Researcher: The target is small ribosomal subunit protein bS20, from unclassified Gammaproteobacteria: MANTKQAEKRNRQNEKNRQNNKWQISRMRTAIKNVRLQIAAKDYAESMNAFKIATSFIDRLESKGKIHCNTAARLKSRLNAAIKALLPVADAS

The starting minibinder is: DDEEEIEEIREELKKEYEKASKAYEKALRKVEKSGDRRRERKLRKLRNEQREVIREVLSDEDEDILLLALVIIMIFAVAIRALMEEWEEEQ

Backbone model:
């Protein structure tokens, strides 16, 4: 009785986690593919989109406890520095 | 299943990092020869930050963390290329 109920709860949770992971992985793989194409074409507009997706993902990993809040802040700061190098025109405004 | 996907991501990460290393070394040689110390410092900083991300993440077994590292590595690679294109236009 208790083992069956426990197994059902665990199975439902595993299914939700697997599905959520697949969606996140698909978003990241699409971002990777687009950045790879933009490097080949020397068009860096998609790098801003990849930055937004990466930043969102860092926040998610922090929320899940997979990375410490100090690590999350450091990674976002490093990403920001890299993006500023990509957009010299934006500083002029 | 998932293990094969994780190993594919690790291989991809190593390939992209190696490609970025070669591009960085080429870029650094050009900038060092020109004497542009400001640009040299920017290149070295971007590369060092990219290296630190790889060292922190490569041992991780989570697919989502490895994919995040791959995106970050590629964003830094783009930043280095953009810096070099700007530098070449100034010559």
């Amino acid at each position: 009785m208790a083992n069956t109920k426990q197994a059902e709860k665990r199975n439902r949770q595993n299914e939700k986690n697997r599905q959520n992971n697949k969606w996140q992985i698909s978003r990241m793989r699409t971002a990777i593919k687009n950045v790879r194409l933009q490097i080949a074409a020397k068009d860096y507009a998609e790098s801003m989109n990849a930055f937004k997706i990466a930043t969102s993902f860092i926040d998610r990993l922090e929320s899940k406890g997979k990375i410490h809040c100090n690590t999350a802040a450091r990674l976002k700061s490093r990403l920001n520095a890299a993006i500023k190098a990509l957009l010299p025109v934006a500083d002029a405004s | 299943d998932d293990e094969e996907e994780i190993e594919e991501i690790r291989e991809e990460l190593k390939k992209e990092y190696e490609k970025a290393s070669k591009a960085y070394e080429k870029a650094l040689r050009k900038v060092e020869k020109s004497g542009d110390r400001r640009r040299e410092r920017k290149l070295r900083k971007l590369r060092n930050e990219q290296r630190e991300v790889i060292r922190e993440v490569l041992s991780d077994e989570d697919e989502d963390i490895l994919l995040l590292a791959l995106v970050i590595i590629m964003i830094f690679a783009v930043a280095i290329r953009a810096l070099m294109e700007e530098w070449e236009e100034e010559q």

Every structure and binding effect here is computed, not measured.

What does Glu12Tyr do to the binder?

Modeller: It makes the design far less likely to bind, by the model. Glu12, in the first helix, forms a salt bridge with the target's Arg36. With tyrosine there, no reliable bound arrangement emerges. Losing the charge pair may contribute, but the contacts cannot confirm that.

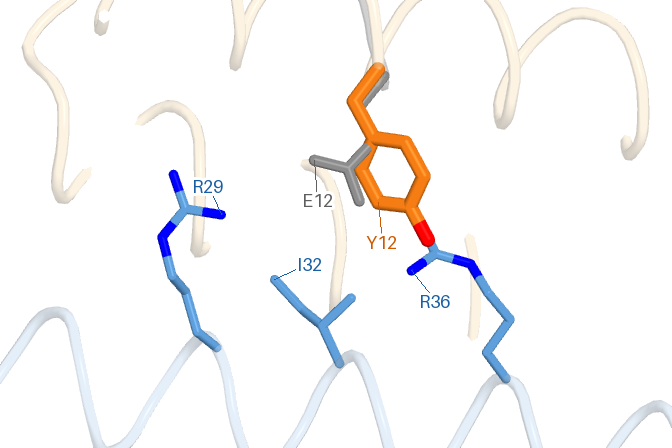
Glu12Tyr overlaid on the baseline pose near target Arg29, Ile32 and Arg36, with the old side chain gray, the new one orange and target residues blue. Throughout, dashed lines are the polar contacts of just the one model drawn; a bond that most other predictions lack is treated as absent in the text.

Researcher: What about Ile72Met + Glu86Phe?

Modeller: Predicted stability is essentially unchanged, so the baseline stays. In the third helix, methionine keeps isoleucine's contact with the target's Leu79 and also reaches Leu75. Glu86 only grazes the target's Pro88, whereas phenylalanine rests against its Val89. Binder Leu67 and Glu85 lose some packing, so gains and losses may cancel.

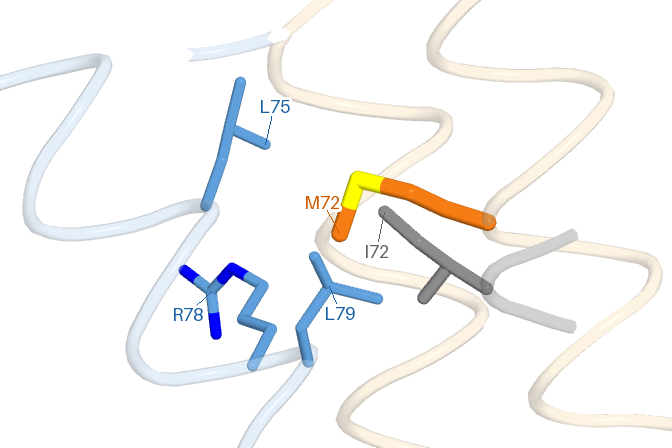
Ile72Met with target Leu75, Arg78 and Leu79.

Researcher: And Leu68Trp?

Modeller: That is predicted to destabilize the complex severely. Leu68, in the third helix, nestles among the target's Met28, Ala54, Phe57 and Ile58. The variant has no dependable placement, plausibly because tryptophan is too bulky for this hydrophobic pocket.

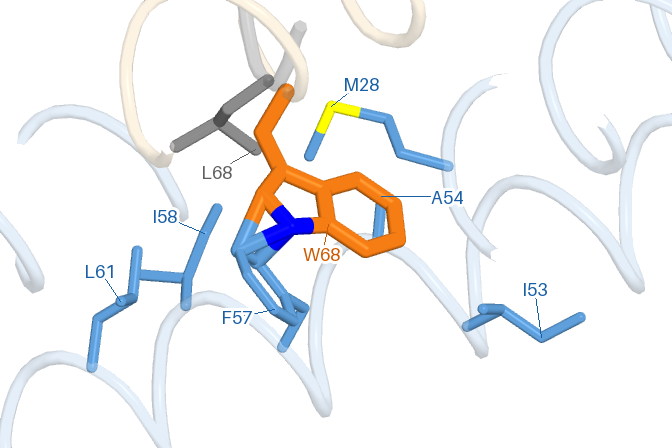
Leu68Trp with target Met28, Ala54, Phe57 and Ile58.

Researcher: How does Glu5Phe fare?

Modeller: By the model, it is much less likely to bind. Glu5, early in the first helix, merely brushes the target's Arg29, yet the variant's position on the target becomes uncertain. So faint a contact doesn't explain the result.

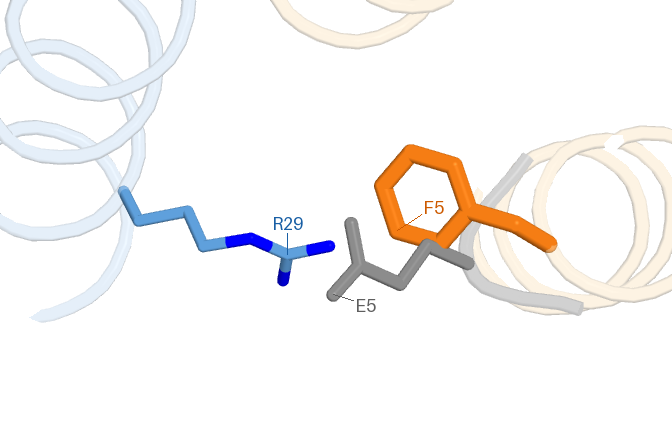
Glu5Phe overlaid on the baseline pose near target Arg29.

Researcher: What happens with Leu67Gln?

Modeller: The edit is predicted to destabilize the complex. Leu67, in the third helix, lies against the target's Arg29. Glutamine meets its Met28 instead, and binder Asp64 slips off the target's Phe57. Arginine has a long hydrocarbon stem, which probably suits leucine better than a polar amide.

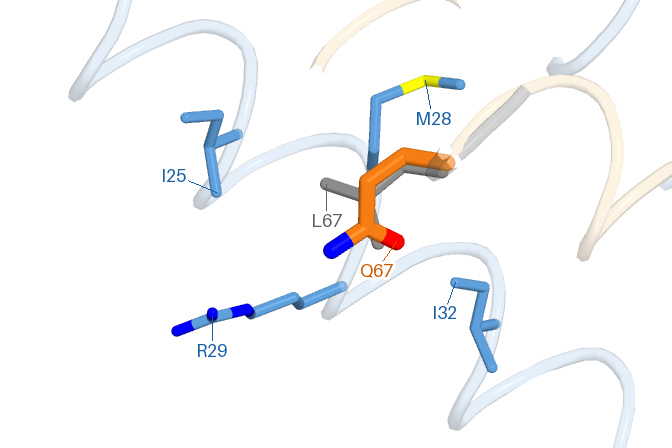
Leu67Gln with target Ile25, Met28, Arg29 and Ile32.

Researcher: Take Glu63Pro + Leu68Ala + Met74Phe.

Modeller: These third-helix edits leave the design far less likely to bind, by the model. Proline gives up Glu63's contact with the target's Ile25. Alanine only skims the target's Met28 and Ile58, and phenylalanine retains its Val35 and Arg36 but loses Ile32. An underfilled pocket around position 68 is a reasonable suspect, though no edit is isolated.

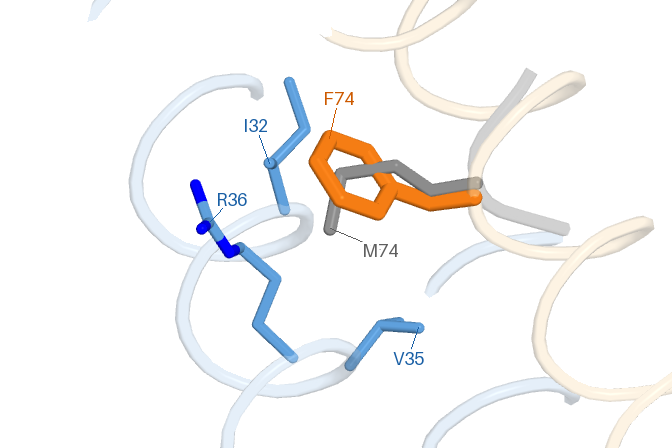
Met74Phe with target Ile32, Val35 and Arg36.

Researcher: What does Val71Leu + Arg81Lys give?

Modeller: The pair is predicted to stabilize the complex and becomes the baseline. Both sit in the third helix. Val71 touches the target's Met28 and Ile32, and the longer leucine adds Ala31 and Ala54, perhaps filling space above those small side chains. Lysine keeps arginine's contact with the target's Ile39 and adds Tyr44. Either edit could be responsible.

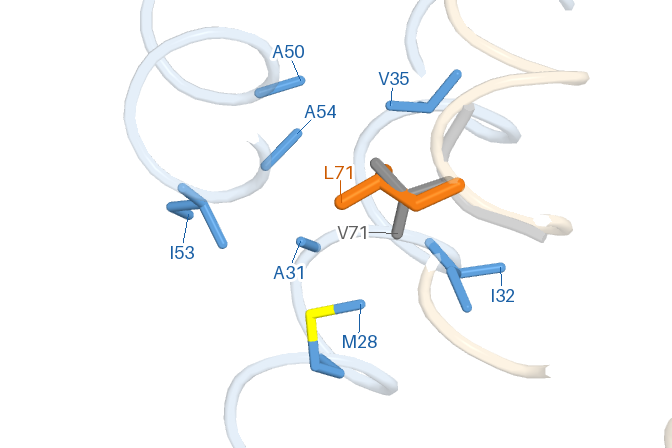
Val71Leu with target Met28, Ala31, Ile32 and Ala54.

Researcher: From there, Glu12Tyr + Glu52Tyr + Asp64Met?

Modeller: This variant is less likely to bind, by the model. Tyr12 finds no lasting partner. Tyr52, in the second helix, adds the target's Arg74 to its Arg78 contact. Met64, in the third, reaches the target's Asn21, Gln24 and Met28 but gives up Phe57 and the salt bridge to Lys66. Removing acids opposite a basic surface may cost more than the new packing returns.

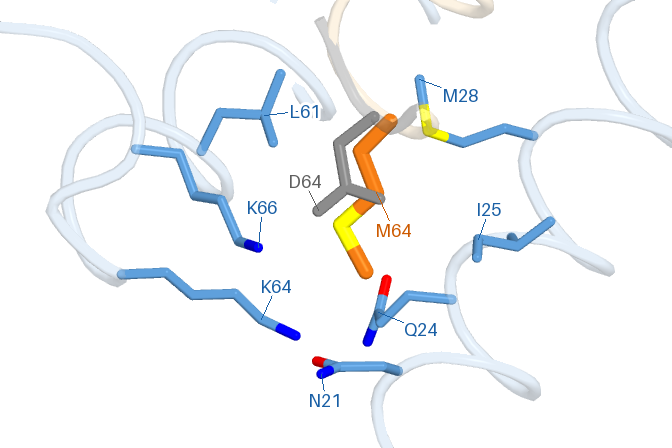
Asp64Met with target Asn21, Gln24, Met28, Leu61 and Lys66.

Researcher: And Glu12Ser + Ile75Arg?

Modeller: Strong destabilization is predicted. Serine forfeits the salt bridge to the target's Arg36. Ile75, midway along the third helix, fits against the target's Ala50 and Leu79, while arginine leaves them for Phe51. A charge is probably unwelcome in that nonpolar patch, but both edits may contribute.

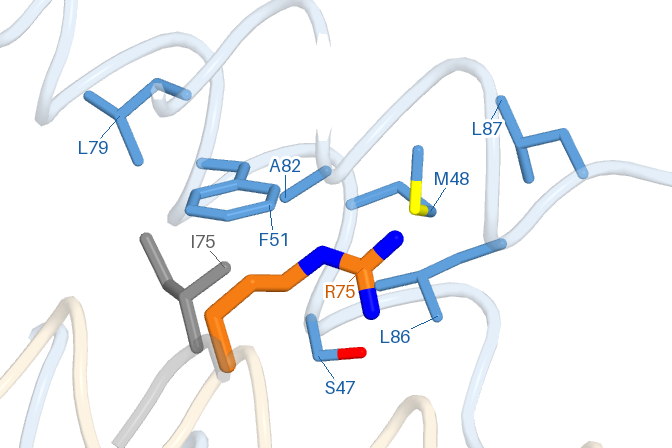
Ile75Arg with target Phe51, Leu79, Ala82 and Leu86.

Researcher: What about Glu56Asp + Lys81Glu?

Modeller: By the model, it is about as likely to bind as the baseline, which stays. Asp56, in the second helix, preserves glutamate's salt bridges to the target's Arg74 and Arg78. Glu81 loses the target's Ile39 but hydrogen-bonds to its Tyr44. Position 81 seems to tolerate either charge.

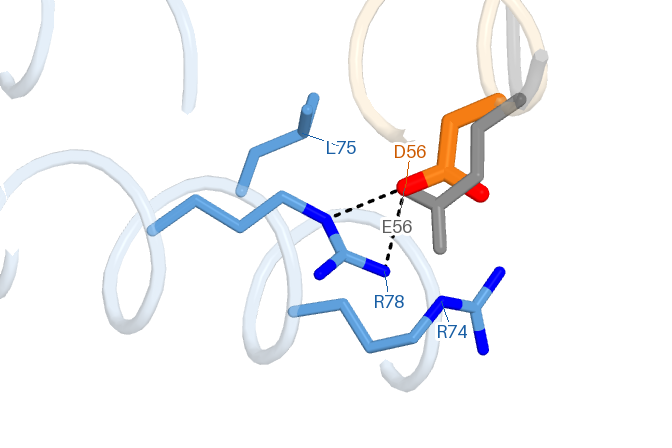
Glu56Asp with target Arg74, Leu75 and Arg78.

Researcher: What does Val78Ala do?

Modeller: It is more likely to bind, by the model, and is carried forward. This third-helix position touches the target's Ile39, Tyr44 and Leu86 before and after, so the contacts don't explain the gain. Alanine favors helices more than branched valine does, and may fit a tight spot more easily.

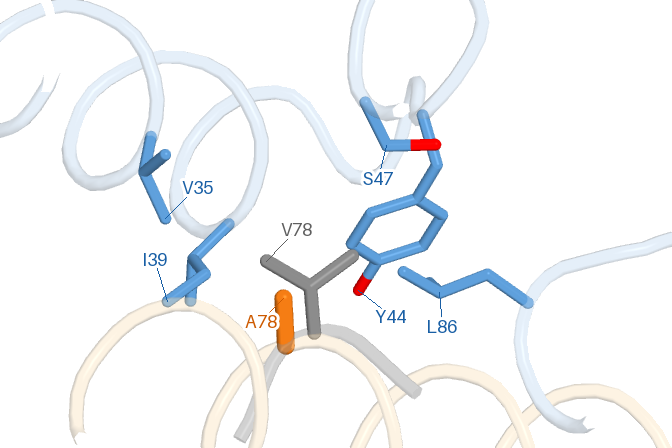
Val78Ala with target Ile39, Tyr44 and Leu86.

Researcher: How about Glu49Asn + Val57Leu + Asp62Ser?

Modeller: Together they are predicted to stabilize the complex, giving a new baseline. In the second helix, Asn49 replaces a salt bridge to the target's Arg78 with a hydrogen bond, and Leu57 settles against its Leu75, which valine hardly reaches. Ser62, in the following loop, surrenders a salt bridge to the target's Lys66. Better hydrophobic packing may outweigh the lost charges, though credit can't be assigned.

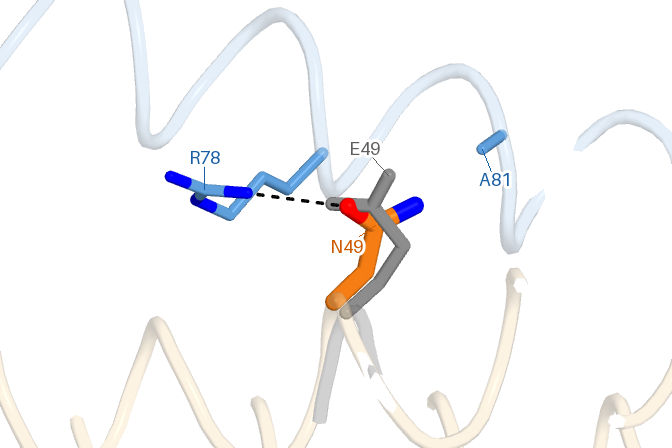
Glu49Asn with target Arg78 and Ala81.

Researcher: And Lys19Arg + Glu56Asp + Met74Ala?

Modeller: The combination is predicted to destabilize the complex. Position 19, in the first helix, has no stable target contact either way. Asp56 holds the target's Arg74 but loses Arg78. Ala74 keeps the target's Val35 but no longer reaches Arg36, whose salt bridge with binder Glu16 also disappears. Methionine may help support that arginine.

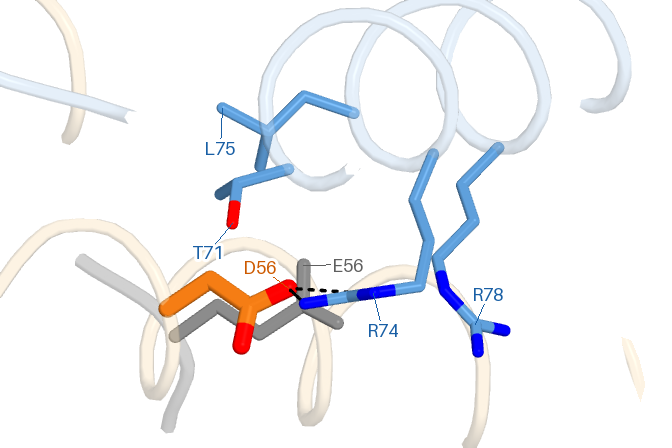
Glu56Asp with target Thr71, Arg74, Leu75 and Arg78.

Researcher: What comes of Asp64Glu?

Modeller: Binding becomes less likely, by the model. Glutamate keeps the target's Phe57 and Lys66 and even gains a salt bridge to its Lys64. Elsewhere, binder Glu56 and Phe76 lose their hold on the target's Arg78, and binder Glu85 loses packing against its Tyr44. The longer side chain may shift how the binder sits.

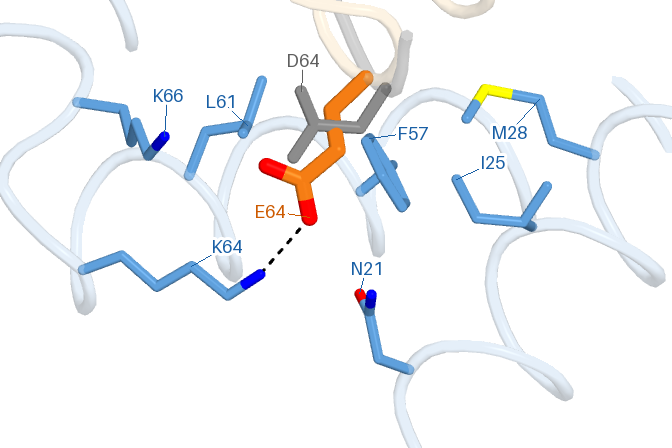
Asp64Glu with target Phe57, Leu61, Lys64 and Lys66.

Researcher: Consider Glu16Lys + Ile75Met + Ala78Leu.

Modeller: The predicted result is a far less stable complex. Lys16, in the first helix, puts a positive charge beside the target's Arg36, replacing a salt bridge. Met75 trades the target's Leu79 for Phe51. Leu78 trades its Tyr44 for Ser47, and binder Glu85 loses Tyr44 too. Repulsion and crowding are both plausible causes.

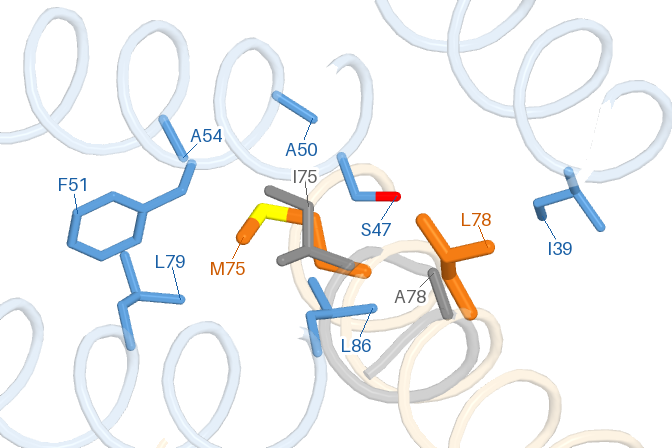
Ile75Met and Ala78Leu with target Ile39, Ser47, Ala50, Phe51, Leu79 and Leu86.

Researcher: What about Glu56Asp alone?

Modeller: It is predicted to leave stability about the same, and is not kept. Aspartate retains the salt bridge to the target's Arg74, loses Arg78 and touches Thr71. The setback in the step with Lys19Arg and Met74Ala therefore probably involves one of those edits.

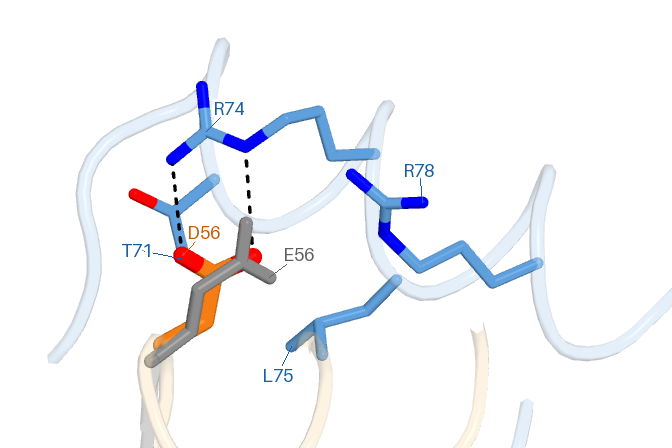
Glu56Asp with target Thr71, Arg74, Leu75 and Arg78.

Researcher: And Ala79Arg + Ala82Met?

Modeller: These sharply lower the likelihood of binding, by the model. Ala79, late in the third helix, sits against the target's Ala82 and Leu86. Arginine exchanges that packing for a hydrogen bond to the backbone of the target's Ala82. Met82 still meets the target's Tyr44, but binder Ala78 loses it. The larger side chains may pry the helices apart.

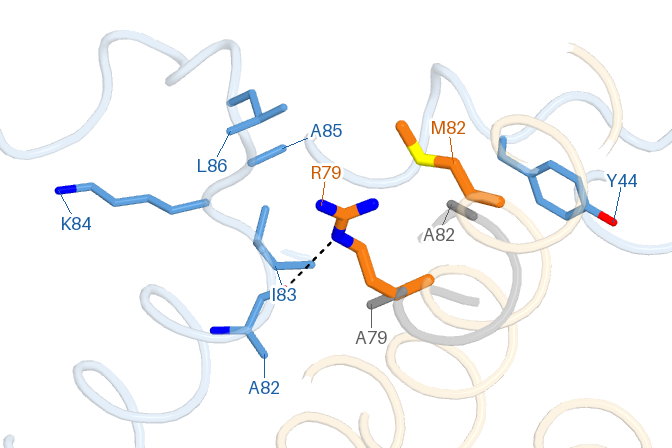
Ala79Arg and Ala82Met with target Tyr44, Ala82, Ala85 and Leu86.

Researcher: What does Asp64Glu + Met74Ala do?

Modeller: It is predicted to destabilize the complex. Glu64 pairs with the target's Lys64 instead of Lys66, Ala74 again falls short of its Arg36, and binder Leu68 loses the target's Ile58. Asp64Glu is unfavorable alone, so alanine's share remains unclear.

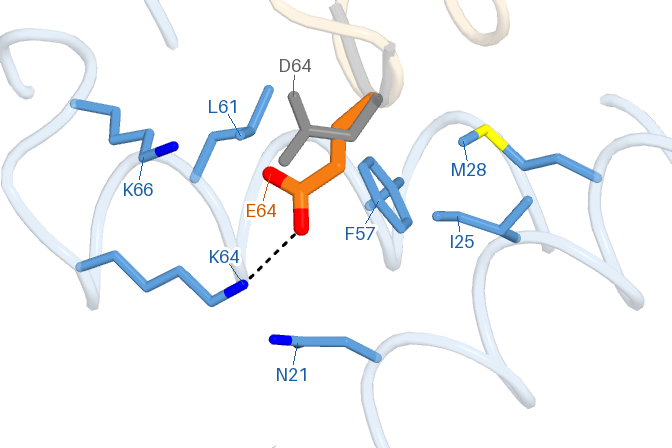
Asp64Glu with target Phe57, Leu61, Lys64 and Lys66.

Researcher: Which design comes out best?

Modeller: The baseline carrying Glu49Asn + Val57Leu + Asp62Ser + Val71Leu + Val78Ala + Arg81Lys. By the model, it is far more likely to bind than the start, and its interface is predicted with confidence.

Its sequence is: DDEEEIEEIREELKKEYEKASKAYEKALRKVEKSGDRRRERKLRKLRNNQREVIRELLSDESEDILLLALLIIMIFAAAIKALMEEWEEEQ

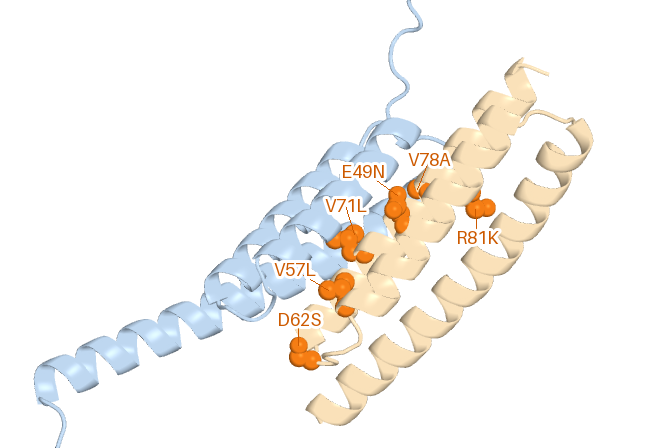
The whole final complex, with the target pale blue, the binder pale orange and side chains that differ from the start as orange spheres.

Researcher: So what does this target want from a binder?

Modeller: The predictions favor a closely fitted hydrophobic third helix. Leucines at binder positions 67, 68 and 71 cover the target's surface around Met28, Ile32 and Ala54. Met74 reaches its Val35 and Arg36, and Ile75 meets its Ala50 and Leu79. Farther along, small side chains are favored: alanine at 78, and probably at 79 and 82, facing the target's Tyr44 and Leu86. From the second helix, Leu57 adds contact with the target's Leu75.

Around that core, the predictions favor acids facing the target's basic residues: Glu12 and Glu16 for Arg36, either acid at 56 for Arg74, and specifically aspartate at 64 for Lys66. Not every salt bridge is needed, since the best design has neutral residues at 49 and 62.

They argue against tryptophan at 68, glutamine at 67 and aromatics at 5 or 12. With less certainty, because the edits come in groups, they also disfavor alanine at 68 or 74, a positive charge at 16 or 75, and bulk at 78, 79 or 82.